Shaping a minibinder against a bacterial translation initiation factor

The surface this binder covered, on a translation initiation factor from unclassified bacteria, combined a lysine-rich loop, several short strands, and the end of a helix leading into a glycine-rich turn.

The target sequence, possibly one domain of the protein, was: MTANNSVTVYSTLKKAPVCRRCGETPCTCPPNHSETMPSQPLRIRLDRKGRKGKSVTLIEGLPANAQQAEALCRTLKNRLGAGGTVREGCIEIQGDHRNKIAQTLAEMNYKTKLISG

The starting 92-residue minibinder was: MKFKSKAEVKAKLRERADEVAEYLKTADDFEDNIDLAYGIMEKVFGMDEDDEDTNQASGMLNYIVEEEMGVNIWPLSIDEAKAEIIKFIAER

This is the structural model for those sequences.
Amino acid sequence: MTANNSVTVYSTLKKAPVCRRCGETPCTCPPNHSETMPSQPLRIRLDRKGRKGKSVTLIEGLPANAQQAEALCRTLKNRLGAGGTVREGCIEIQGDHRNKIAQTLAEMNYKTKLISG
Amino acid sequence: MKFKSKAEVKAKLRERADEVAEYLKTADDFEDNIDLAYGIMEKVFGMDEDDEDTNQASGMLNYIVEEEMGVNIWPLSIDEAKAEIIKFIAER
């Protein structure tokens, strides 16, 4: 009794899954011209900033589309409830979230590679 | 202490707004905005710096301030980030 049709009948609001490319619901991506998927895995690594094990998770290897990078960063921040920003084509997320980020990116069909520290 | 949600973090920060503001005004060992969030959770709320919950709560703080104030404080100067946090917690 879990057919997709019954979900559609009961809701006209945009409760669709988060868009894999723009991170929005509903998706507002332009046609495929602005959409890119990297051929190489995104690199996920930990950067220790300062003392006491404080850390930032970095995601490198993003496609050149700044709009896509910002949307991905927003999706990651929302999923993790953590601060972060896009800087020079890399996403920075506060804390050590390597495993959860890898999982979230995999759900969005990105290939990832965890860089050991 | 544990925070289970963003709403709980927000409520607790505003509940102790004066203590947070005083901490930010008197502490002077901040390296970056990660230190701001971590210091609040550690020094005002007494959270253990090695606890995963502390890391999570500090990250939630930065996220909530951006969500509510419309400004990502991560790339700001320390003084600018302090000002935004103080404005956020002063709203009731």
């Amino acid at each position: 009794m879990t057919a997709n049709n019954s979900v559609t009948v009961y809701s006209t609001l945009k409760k669709a899954p988060v868009c894999r490319r723009c991170g929005e619901t509903p998706c507002t991506c332009p046609p495929n011209h602005s959409e890119t998927m990297p051929s190489q895995p995104l690199r996920i690594r930990l950067d220790r900033k300062g003392r006491k094990g404080k850390s930032v998770t970095l995601i490198e290897g993003l496609p050149a589309n700044a709009q896509q990078a910002e949307a991905l960063c927003r999706t990651l921040k929302n999923r993790l409830g953590a601060g972060g920003t896009v800087r020079e084509g890399c996403i920075e997320i506060q804390g050590d979230h390597r495993n959860k980020i890898a999982q979230t990116l995999a759900e969005m069909n990105y290939k990832t590679k965890l860089i050991s520290g | 202490m544990k925070f289970k949600s963003k709403a709980e973090v927000k409520a607790k920060l505003r509940e102790r707004a004066d203590e947070v503001a005083e901490y930010l005004k008197t502490a002077d060992d901040f390296e970056d905005n990660i230190d701001l969030a971590y210091g609040i959770m550690e020094k005002v709320f007494g959270m253990d710096e090695d606890d995963e919950d502390t890391n999570q709560a500090s990250g939630m703080l930065n996220y909530i301030v951006e969500e509510e104030m419309g400004v990502n404080i991560w790339p700001l100067s320390i003084d600018e980030a302090k000002a935004e946090i103080i404005k956020f917690i002063a709203e009731r």

The binder's second helix lay against target K54, while its third helix and the following loop reached target K77, N78, G81 to T85, and Q94. A script chose swaps and applied each set to the running best. All structures and binding effects here were computed, not measured, and however plausible, they remain predictions.

The first design combined Y38F and W74M and was expected to enhance affinity greatly. Without its hydroxyl, binder F38 still rested on target K54 and also reached G53. Binder M74 gave up tryptophan's contact with target V56 and hydrogen bond to E92, but stayed against G83, G84, T85 and Q94. A flexible nonpolar chain may suit that patch, though neither swap was tested alone. Both entered the running best.

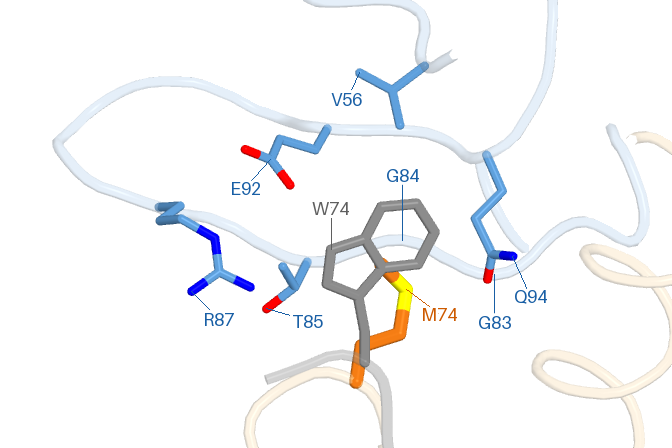
W74M beside target G83, G84, T85 and Q94, with the old side chain gray, the new one orange and target residues blue. The close-ups each come from a single predicted structure, whose polar contacts are dashed; the text follows the consensus of the predictions, so the two can differ.

D35E with S58N was expected to reduce affinity sharply. Binder E35 kept the salt bridge to target K54, and binder N58, like the serine, only grazed target Q94. These contacts did not explain the loss, and the design was dropped.

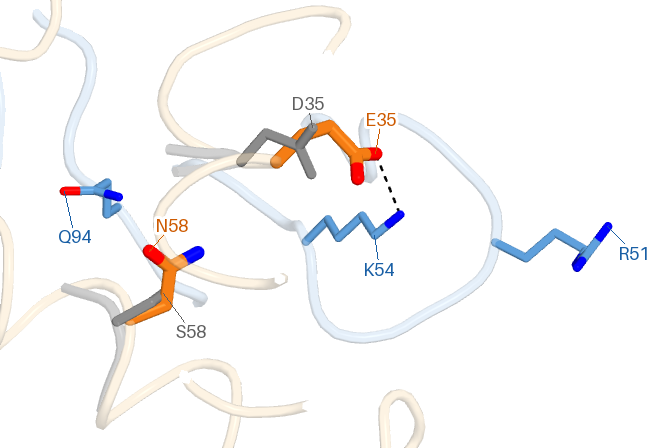
D35E and S58N with target R51, K54 and Q94.

Next came D35A, E52D and N72H, together expected to reduce affinity severely. No reliable pose emerged. Previously, binder D35 had paired with target K54, binder N72 had hydrogen-bonded to the backbone of target G84, and binder E52 had only brushed target D96. Disrupting either of the first two could have been costly.

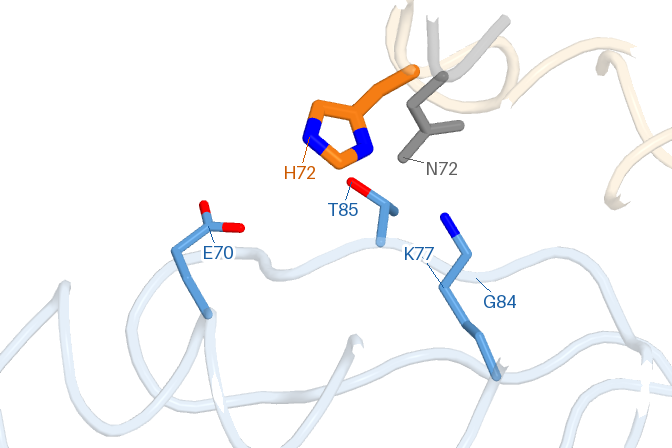
N72H near target K77, G84 and T85.

K6N and S58T were expected to leave affinity about the same. Binder N6 came just within reach of target G81, and position 58 remained at the fringe of target Q94. Neither formed a substantial contact, and the running best stood.

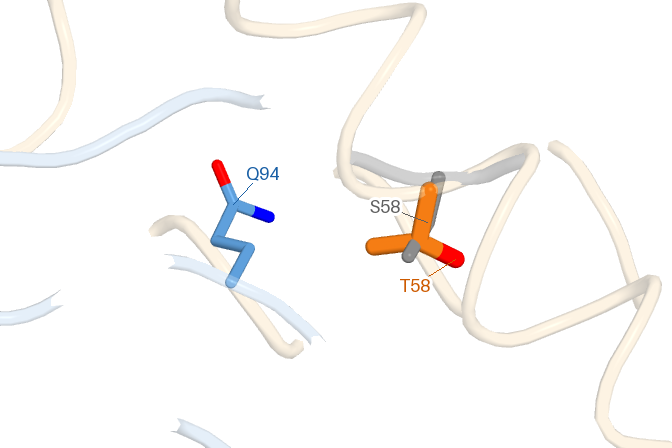
S58T beside target Q94.

Pairing D35Y with M74E was expected to reduce affinity greatly. Binder Y35 leaned on target K54 but could not pair with its charge. Binder E74 found a salt bridge to target R87 while leaving G83, G84 and Q94, and binder N72 lost its bond to the target backbone. New polar contacts, here and elsewhere, apparently could not compensate.

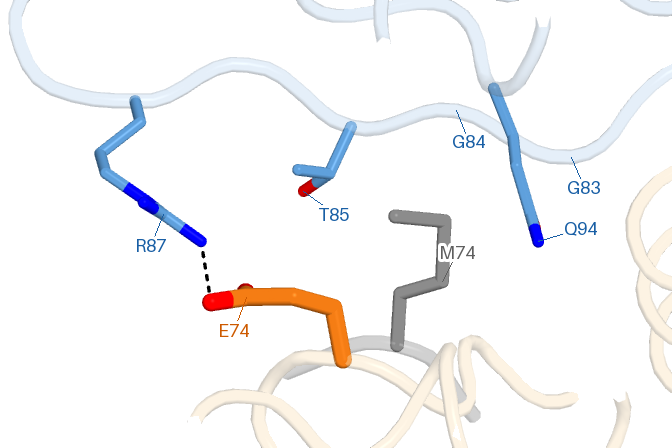
M74E among target G83, G84, T85, R87 and Q94.

A design carrying D35N, N72D and M74F was also expected to reduce affinity steeply. Neutral binder N35 lost the salt bridge to target K54. Binder D72 traded the bond to target G84 for interactions with K77 and T85, while binder F74 touched target E92 instead of G83. Any of the three could have contributed.

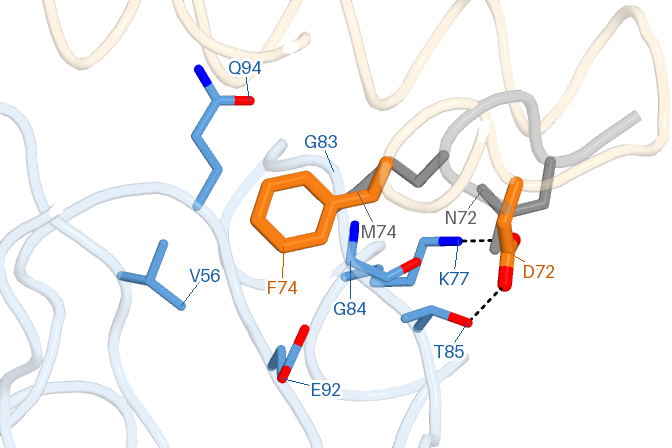
M74F and N72D with target K77, G83, G84, T85 and E92.

N55D and E84L were expected to enhance affinity. Binder N55 had hydrogen-bonded to target S55 and the backbone of G53. The aspartate nestled against target G53 and K54 and bonded to both the side chain and backbone of S55. A carboxylate plausibly suits this positive loop, although binder position 84, away from the interface before and after, may have helped indirectly. Both swaps were carried forward.

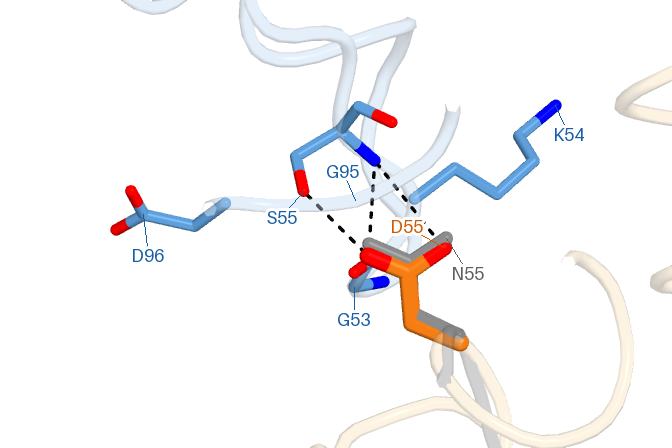
N55D beside target G53, K54 and S55.

On that new running best, A37S and I78P were expected to reduce affinity. Binder S37 and S58 gained hydrogen bonds to target Q94, but binder N62 and M74 no longer packed against it. Binder P78 made no lasting target contact, though proline might have disturbed the fourth helix.

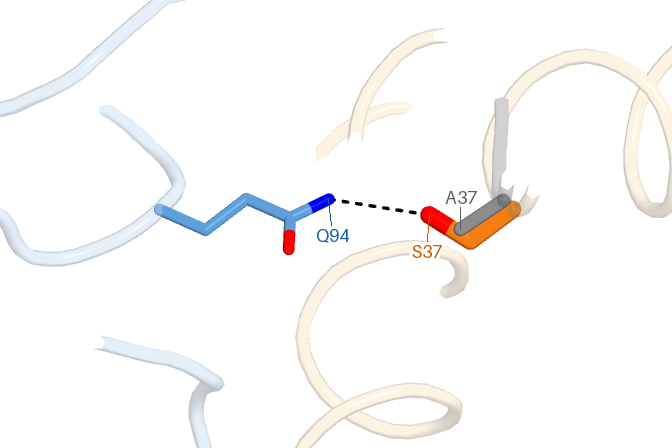
A37S beside target Q94.

The following design repeated A37S and I78P with K2R added, and it too was expected to reduce affinity. Binder S37 now only skimmed target Q94, and binder positions 2 and 78 stayed clear of the target. The shared pair was the likely cause, but the contacts did not show why.

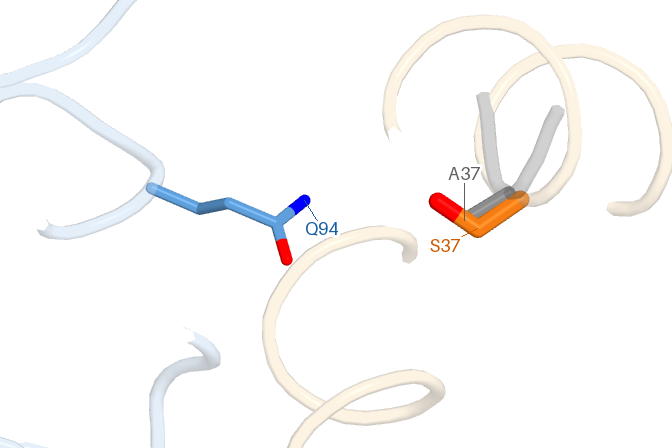
A37S and the neighboring target residue Q94.

Swapping in I34S and D35Q was expected to reduce affinity by a wide margin. Binder S34 still met target Q94 and added K54, but binder Q35 touched that lysine without a salt bridge. The binder also lost D32's pairing with target K49 and the packing of F38 and E49 on target K52, suggesting a looser hold on the whole loop.

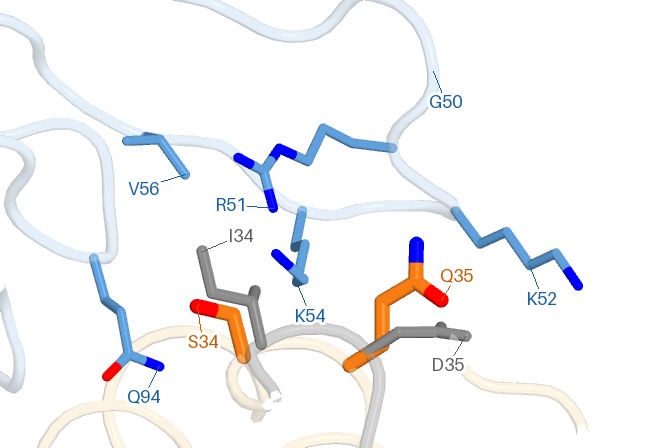
I34S and D35Q with target K52, K54 and Q94.

K6P, D50E and E68H together were expected to enhance affinity. Binder P6, in the first helix, settled against target G81, where lysine had made no steady contact. Binder E50 stayed marginal to target K52 and G53, and binder position 68 remained off the interface. Proline's compact ring against glycine offered a possible explanation, though it was not isolated. All three joined the running best.

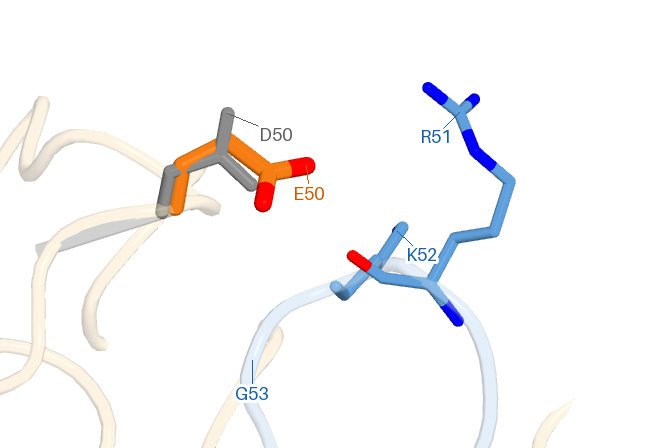
D50E near target R51, K52 and G53.

D35L with E66F was expected to reduce affinity drastically. The complex could not be modelled with confidence. The swaps removed the acids that had paired with target K54 and K77, probably weakening both sides of the site at once.

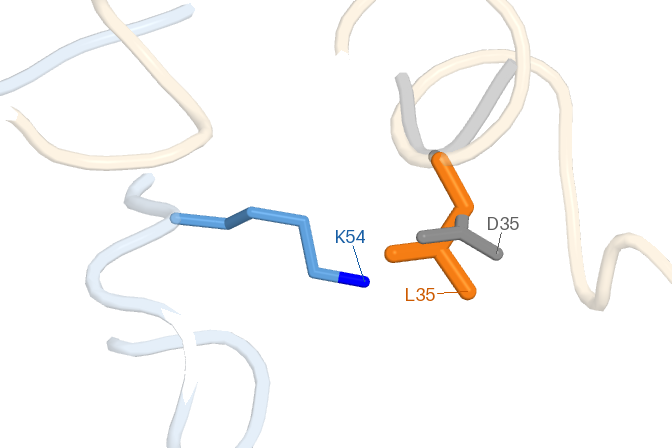
D35L beside target K54, with the variant laid onto the earlier design's pose.

The combination of F38Y, E42Y and E49P was expected to reduce affinity. All three binder positions had engaged target K52. Now Y38 retained only target K54, Y42 lost the salt bridge, and P49 scarcely reached target K52. Leaving that lysine largely unattended was a likely cause.

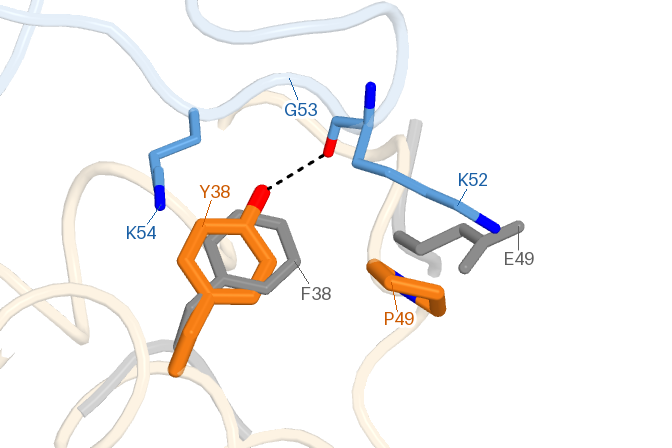
F38Y and E49P with target K52, G53 and K54.

With Q56R and E67Q, affinity was expected to hold roughly steady. In the binder's third helix, position 56 still made no stable contact, and Q67 gained only a glancing one with target N78. Neither swap was kept.

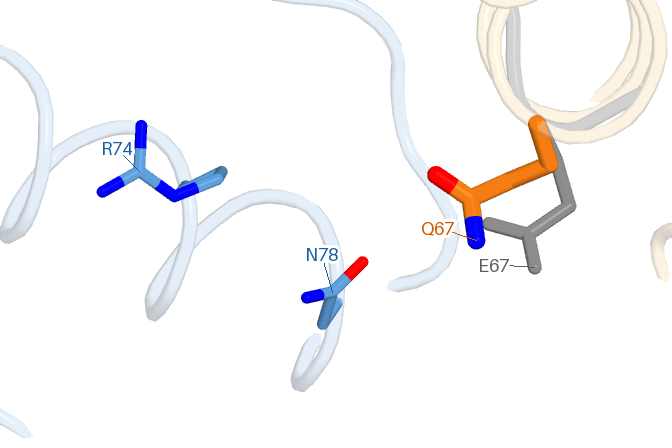
E67Q near target R74 and N78.

P6R and N72P were expected to reduce affinity heavily. Binder R6 stayed on target G81 and added a hydrogen bond to the backbone of N78. Binder P72 rested on target T85 but could not donate a hydrogen bond to G84, and binder M74 slipped off target G83. The damage plausibly arose in this binder loop.

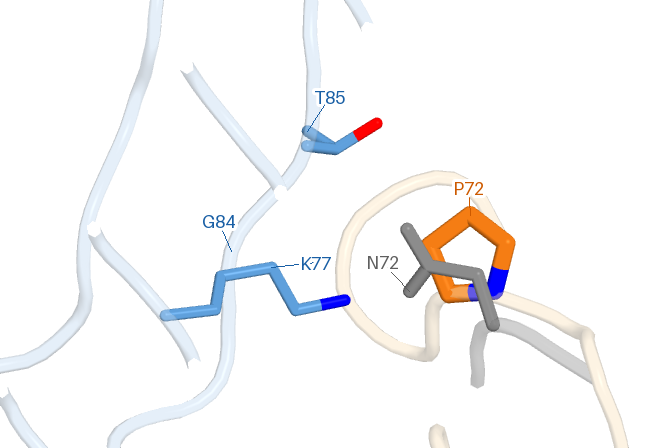
N72P with target K77, G84 and T85.

D55T and Q56A were expected to reduce affinity. Binder T55 lost aspartate's contacts with target G53, K54 and S55 and merely brushed G95, while binder position 56 remained out of contact. A branched, neutral side chain seemed a poor substitute for the acid.

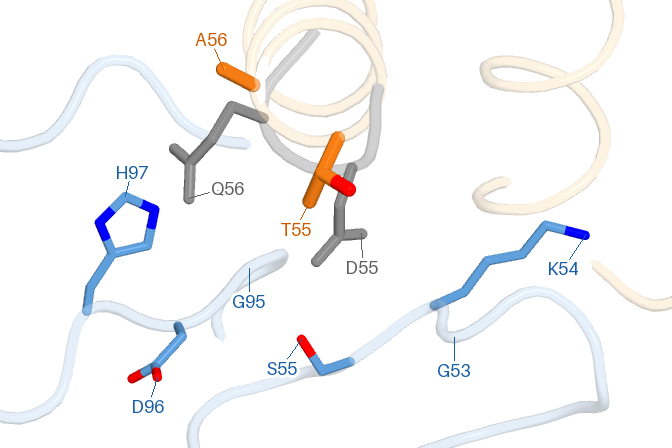
D55T and Q56A near target G53, K54, S55 and G95.

The overall best was therefore the eleventh design, carrying K6P, Y38F, D50E, N55D, E68H, W74M and E84L. Together these were expected to enhance affinity greatly over the start, and the interface was predicted with confidence.

Its sequence was: MKFKSPAEVKAKLRERADEVAEYLKTADDFEDNIDLAFGIMEKVFGMDEEDEDTDQASGMLNYIVEEHMGVNIMPLSIDEAKALIIKFIAER

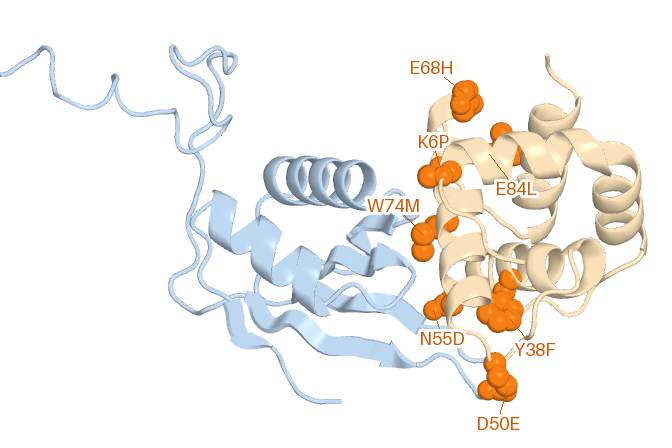
The whole final complex, with the target pale blue, the binder pale orange and side chains that differ from the start as orange spheres.

The predictions favored a binder that surrounded the target's lysine-rich loop with acids: binder D32 at target K49, binder E42 and E49 at target K52, binder E31 and D35 at target K54, and binder D55 at target S55. The binder's F38 ring lay against target K52 and K54. Across the rest of the site, they favored a close fit to the glycine-rich stretch, with binder P6 and aromatic Y63 on target G81, binder G59 and N72 hydrogen-bonded to the target backbone, and flexible, nonpolar binder M74 over target G83 to T85. Binder I34 and N62 held target Q94, and binder E66 paired with target K77.

The predictions disfavored every design that replaced binder D35, even with glutamate, or binder N72, although those swaps always came with others. They also argued against stripping contacts from target K52, putting threonine at binder position 55, combining A37S with I78P, or giving up contact with the target's glycines in exchange for new salt bridges.